Scientist: The target is an N-acetyltransferase domain-containing protein from Paenibacillus.

Target sequence: MLNTIQVTSNDESFLYDLYASTRAAEITAWGWDAAVTNAFLHMQWTAQKRSYEAQYPDAGHFIILYNELRVGRVMYGITAKEIQLIDIALLPESRNQGIGTLMIRSLQSGEGLLMTQPIRLSVLQHNPAKRLYERLGFTSVGSNGLYENMIWFNE

Starting binder sequence: MKLSDEQKIFNIMTQIMQLFENFQNFLAAKDHKNKKKNLEKIIKKIEELLEELEELAKNGSPDLKIVLKGFKKRFKKLEEEGEEEEQ

Modelled complex:
Amino acid sequence: MLNTIQVTSNDESFLYDLYASTRAAEITAWGWDAAVTNAFLHMQWTAQKRSYEAQYPDAGHFIILYNELRVGRVMYGITAKEIQLIDIALLPESRNQGIGTLMIRSLQSGEGLLMTQPIRLSVLQHNPAKRLYERLGFTSVGSNGLYENMIWFNE
Amino acid sequence: MKLSDEQKIFNIMTQIMQLFENFQNFLAAKDHKNKKKNLEKIIKKIEELLEELEELAKNGSPDLKIVLKGFKKRFKKLEEEGEEEEQ
């Protein structure tokens, strides 16, 4: 049902389209034409990709499969003390179906890991995903103005 | 290569987008104390960030120059909406 596979070069256009889908509401609200929209998305995607590669060179990057269909991606790193959830995103049509909950609960249970570990993440201040994390037991541990840092402890 | 310049551009763009949203939320709020003063602060911060982005765009990519035009066009519309609220 829910599964993850490692990202390969064959997933590049899917990942770009997924990224673009996460920015669609902003683009619509601003009324930009296609030229400005395409330039913006390309710059932001390139910057995010390079930033993640520089900051998290050893992180795992996975396609989320639900019923064998590509529905999203997840990126996380594992240290001796914690899981760093770097990014998770779902296609719009796959949201609000419990898939995000299943993915986070899989990490919380330690599925495919030696043992359960605390999970740390950063989320933009107004990102709706924050409510999901709170429902799943994450709590705030600070903010840097743009991002809120959250952690979940295995009891 | 300057990863810090790309990160700086990304952060500036993110901040401008958040300020656009904050401006619209303040503009839509009806009985907001100090509304005019808050809107003026947001406008001033957007102006500062756009100036910084414009400096980066002088030797930046064509995409950055295109996006800068888009931000300036949106900012002009926000200023006009703020002036209409005051009248």

Colleague: Every structure and binding outcome we discuss is computed, not measured.

Scientist: The first variant has Q18Y and G70L. Binder Gln18 grazes target His126, and binder Gly70 makes a backbone hydrogen bond to target Trp32. What is the verdict?

Colleague: Predicted to be detrimental, so the starting design remains the current lead. Tyr18 rests on target Leu124, and Leu70 on Trp32 and Val36, but binder Ile66 and Val67 lose target Ala39. Leucine's bulk may push their helix away.

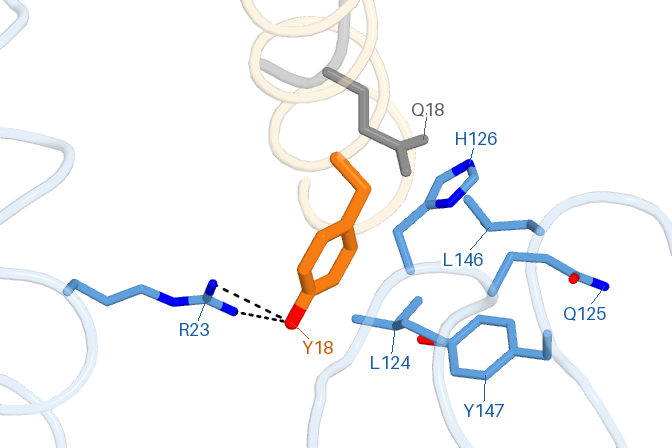
Q18Y near target Leu124, His126 and Leu146, with the old side chain gray, the new one orange and target residues blue. Here and below, any dashes link polar atoms that lie close in one sampled model; some don't hold up in repeat predictions, and the text doesn't count them.

Scientist: Next are N22Q and R74Y. Binder Asn22 has no lasting contact, and Arg74 only brushes target Trp30 and Trp32. How does this variant fare?

Colleague: Far better in the predictions, and it becomes the current lead. Gln22 reaches target His126 and hydrogen-bonds to it, while Tyr74 lies against Trp30. Longer reach and an aromatic partner for tryptophan could both help.

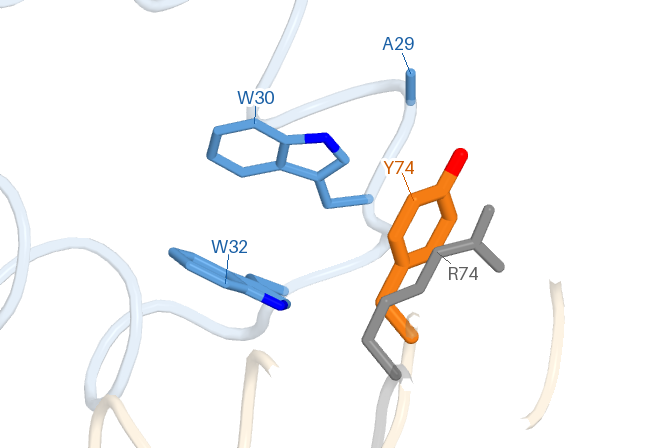
R74Y beside target Ala29, Trp30 and Trp32.

Scientist: Binder Gln7 hydrogen-bonds to target Ser51, and Phe71 sits against target Trp32 and Phe40. Do Q7Y and F71H favor or disfavor binding?

Colleague: They strongly disfavor predicted binding. Tyr7 meets Ser51 and Arg50, hydrogen-bonding to the arginine's backbone. His71 keeps the same neighbors, but a polar ring probably suits that hydrophobic patch poorly.

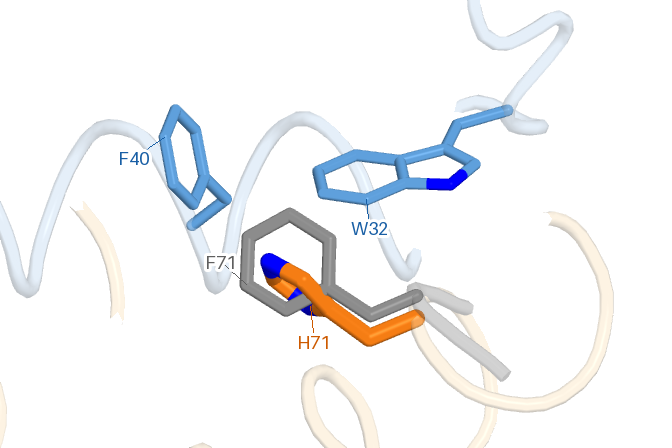
F71H beside target Trp32 and Phe40.

Scientist: Would M17K with F71L raise or lower binding? Binder Met17 touches target Trp30 and Phe40, and Phe71 touches Trp32 and Phe40.

Colleague: Lower it greatly, the predictions suggest. Lys17 contacts target Glu26 and Trp30, and Leu71 keeps Trp32, but both lose Phe40. Leaving that ring less covered and placing a charge nearby may both be costly.

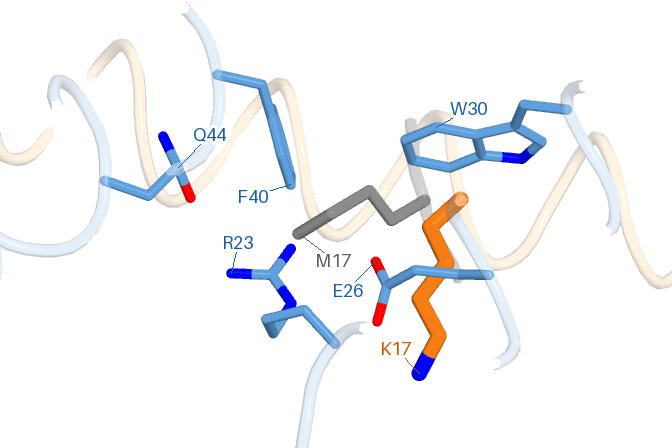
M17K among target Glu26, Trp30 and Phe40.

Scientist: Binder Glu6 touches target Ala47 and forms a salt bridge with Arg50, while Gln18 now leans on target Leu124. Verdict on E6D with Q18W?

Colleague: Detrimental, as modelled. The shorter Asp6 keeps the salt bridge but misses Ala47. Trp18 settles on target His126, and binder Gln22 loses its hydrogen bond there, so the large ring may be crowding its neighbor.

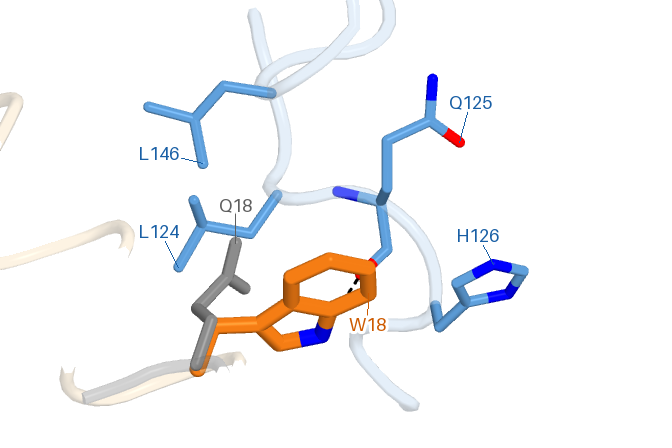
Q18W near target Leu124 and His126.

Scientist: How does Q18V with S61G compare? Binder Gln18 contacts target Leu124, and Ser61, in a loop, has no regular partner.

Colleague: It is predicted to fare better and becomes the current lead. Val18 keeps Leu124, and Gly61 also has no regular partner. A compact hydrophobic side chain plausibly suits that leucine, though the loop change could contribute.

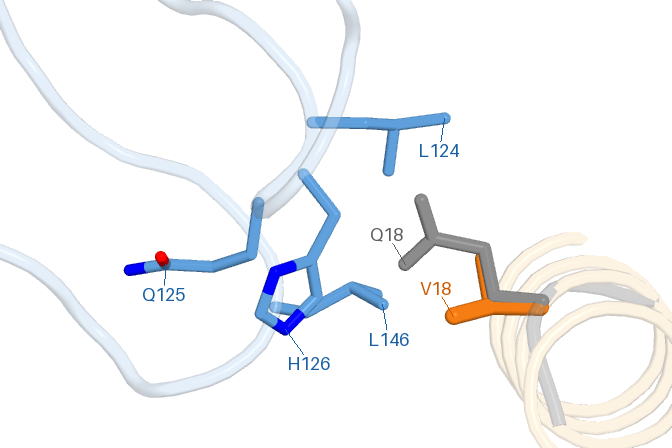
Q18V near target Leu124 and Leu146.

Scientist: Binder Phe10 lies along target Gln44, Ala47 and Gln48, and Met13 along Phe40, Met43 and Gln44. Do F10Y and M13G favor binding?

Colleague: Together they disfavor it in the predictions. Tyr10 retains its neighbors and adds a hydrogen bond to Gln48, but Gly13 only skims Gln44. Removing methionine probably leaves a gap, and glycine also tends to destabilize helices.

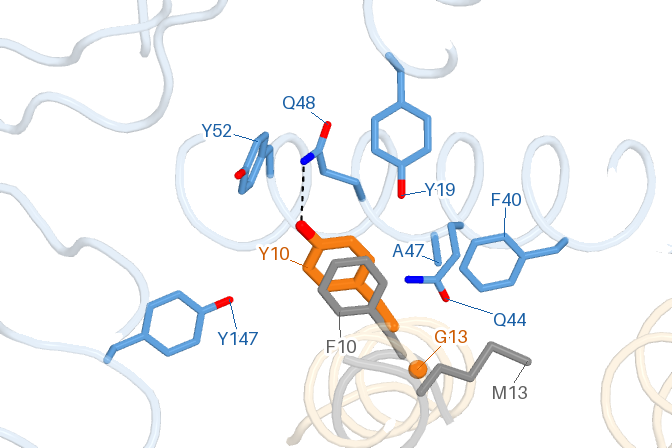
F10Y and M13G near target Phe40, Gln44, Ala47 and Gln48.

Scientist: Now the same Phe10 substitution, F10Y, comes with T14I. Binder Thr14 touches target Leu124. Would binding rise or fall?

Colleague: It is expected to rise, and this becomes the current lead. Tyr10 again hydrogen-bonds to target Gln48, and Ile14 finds a hydrophobic partner in target Leu146. Either could supply the gain, and the result points to M13G as the previous variant's likely liability.

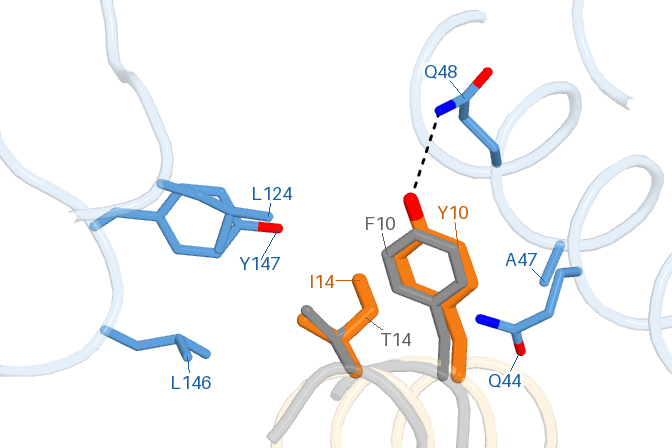
F10Y and T14I near target Gln48, Leu124 and Leu146.

Scientist: Binder Gln24 makes no consistent contact, and Ile66 rests on target Val36 and Ala39. Verdict on Q24R with I66M?

Colleague: Neutral by prediction, so neither is kept. Arg24 just reaches target Ala29, while Met66 covers Ala35 and Val36. One hydrophobic side chain seems able to replace another here.

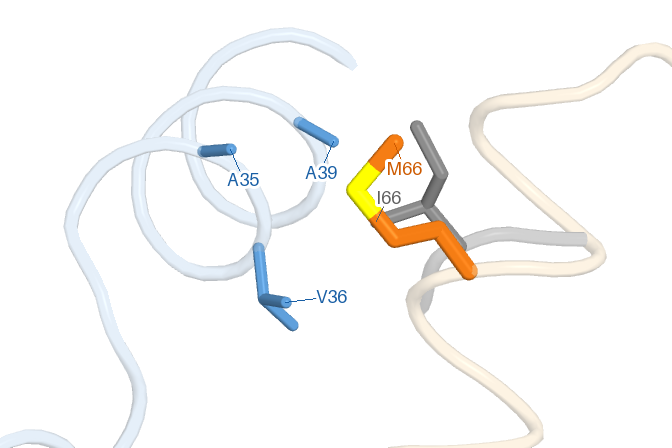
I66M beside target Ala35, Val36 and Ala39.

Scientist: How do E21A and H32K fare? Neither binder Glu21 nor binder His32 holds a persistent contact with the target.

Colleague: About equally in the models, and the current lead stays. Ala21 and Lys32 are no more engaged, which probably explains why so little changes.

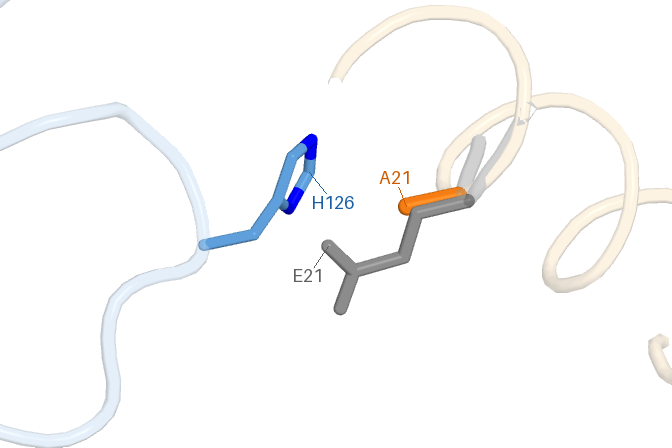
E21A with target His126.

Scientist: Binder Ile14 sits on target Leu146, and Ile66 on Val36 and Ala39. Do I14L and I66S favor or disfavor binding?

Colleague: They heavily disfavor predicted binding. Leu14 switches to target Leu124 and Tyr147. Ser66 falls out of contact, and binder Asp63 loses target Ala39 and Met43. Serine is probably too small and polar to hold this patch, although the change at 14 may share the blame.

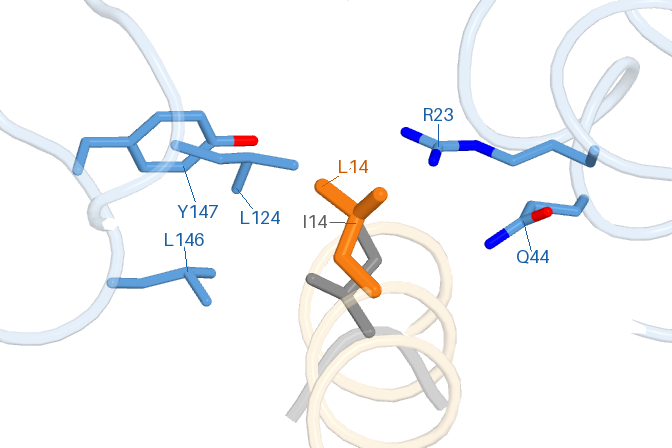
I14L among target Leu124, Leu146 and Tyr147.

Scientist: Would I9V with G70A raise or lower binding? Binder Ile9 grazes target Met43 and Gln44, and Gly70 has its backbone hydrogen bond to Trp32.

Colleague: Neither, the predictions suggest, so both are dropped. Val9 stays marginal, brushing Gln44. Ala70 trades the hydrogen bond for contact with Trp32 and Val36, so there appears to be room for a methyl group.

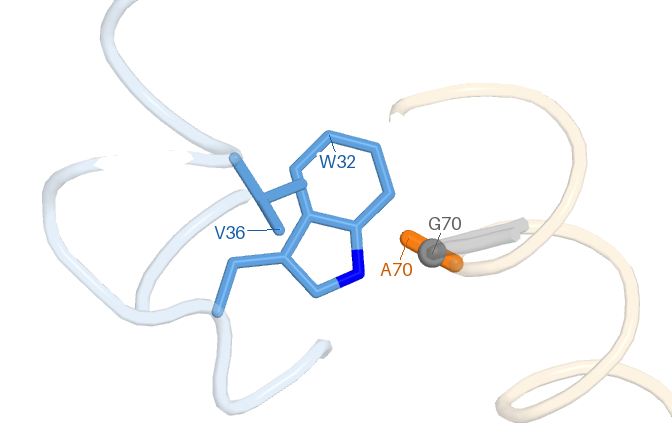
G70A beside target Trp32 and Val36.

Scientist: The same Gly70 substitution, G70A, now accompanies Q7I. Binder Gln7 hydrogen-bonds to target Ser51 and the backbone of Ala47. Verdict?

Colleague: Computed as neutral, leaving the current lead in place. Ala70 sits as before, Ile7 leans on Ser51, and binder Leu3 picks up target Arg50. The hydrogen bonds from Gln7 look replaceable, perhaps by that packing.

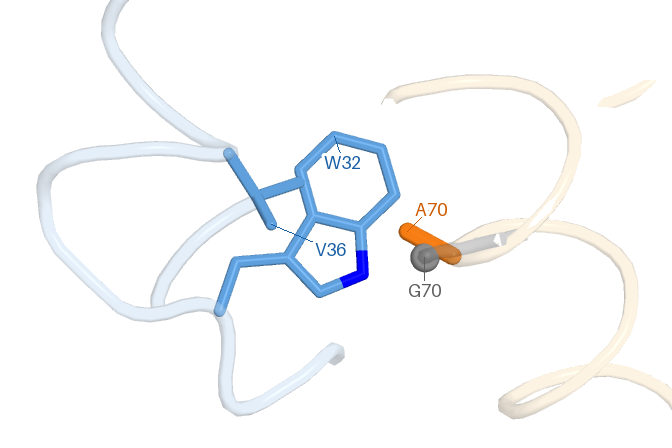
G70A with target Trp32 and Val36, in the variant carrying Q7I.

Scientist: How does E21R with G70L fare? Binder Glu21 has no stable partner, and Gly70 again starts with its hydrogen bond to target Trp32.

Colleague: Far worse, as predicted. Arg21 gains a salt bridge to target Glu26, and Leu70 presses on Trp32, Val36 and Phe40. But the binder shifts, with Tyr10 losing target Gln44 and Met13 losing Phe40. Both leucine variants lose ground while alanine is tolerated, suggesting that space at 70 is tight.

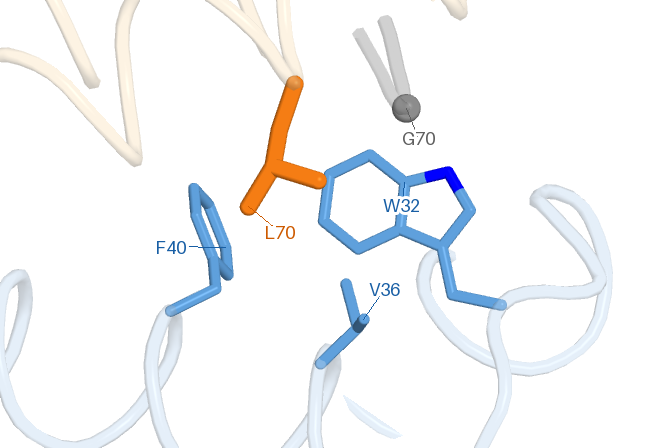
G70L among target Trp32, Val36 and Phe40.

Scientist: Binder Glu6 touches target Ala47 and pairs with Arg50, while Phe71 now contacts Trp30, Trp32 and Phe40. Do E6Y and F71G favor binding?

Colleague: They sharply disfavor it in the models. Tyr6 keeps both neighbors but cannot form the salt bridge. Gly71 scarcely reaches Trp32, and binder Gly70 loses its hydrogen bond. Every variant replacing Phe71 does much worse, which suggests it is an anchor, though each carries another substitution.

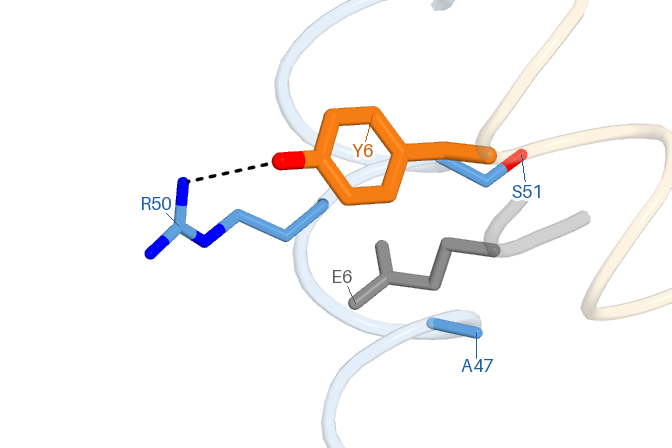
E6Y near target Ala47, Arg50 and Ser51, with the old binder overlaid on the new pose.

Scientist: Would Q7T with M13T raise or lower binding? Binder Gln7 hydrogen-bonds to target Ala47 and Ser51, and Met13 covers Phe40, Met43 and Gln44.

Colleague: Lower it, according to the predictions. Thr7 keeps only the bond to Ser51. Thr13 touches Phe40 and hydrogen-bonds to Gln44, but loses Met43. As with glycine, a shorter residue at 13 probably covers too little hydrophobic surface.

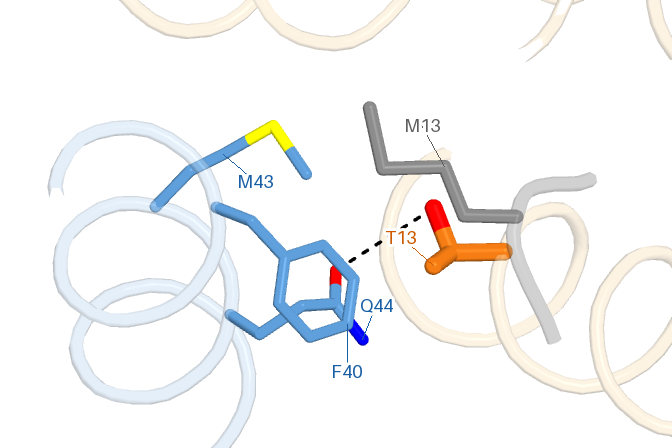
M13T beside target Phe40, Met43 and Gln44.

Scientist: Which design is best overall?

Colleague: The one carrying F10Y, T14I, Q18V, N22Q, S61G and R74Y. It is predicted to bind far better than the starting design, and its interface is modelled with confidence.

Final binder sequence: MKLSDEQKIYNIMIQIMVLFEQFQNFLAAKDHKNKKKNLEKIIKKIEELLEELEELAKNGGPDLKIVLKGFKKYFKKLEEEGEEEEQ

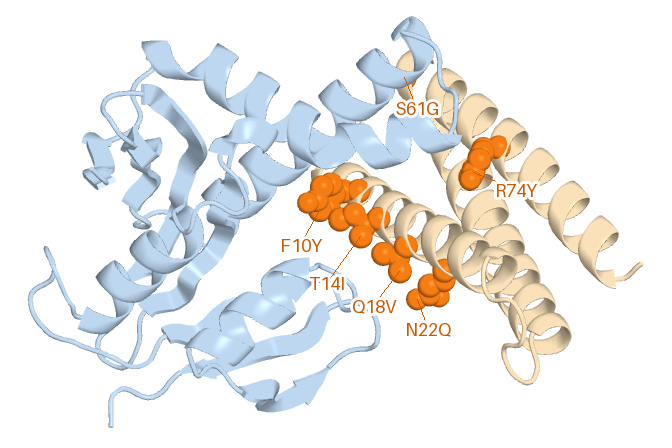
The final complex, with the target pale blue, the binder pale orange and side chains that differ from the start as orange spheres.

Scientist: So what does this target want from a binder?

Colleague: The predictions favor hydrophobic cover from the binder's first and third helices over target Trp30, Trp32, Phe40 and Met43. That means long nonpolar side chains like Met13 and Met17, and aromatic rings like Phe20, Phe71 and Tyr74. Binder position 66 should stay hydrophobic against target Val36, and Ile14 and Val18 offer compact branched side chains that end up against target Leu146.

Among polar contacts, they favor binder Glu6 pairing with target Arg50, and Tyr10 hydrogen-bonding to target Gln48. Gln22 arrives with a large predicted gain, but its bond to target His126 does not persist in the final model.

Since substitutions come in pairs, individual effects are inferred. Still, the predictions argue against anything bulkier than alanine at binder position 70, large rings at 18, short residues at 13, a charge at 17, serine at 66 and replacing Phe71. A new salt bridge or hydrogen bond does not appear to make up for lost hydrophobic fit.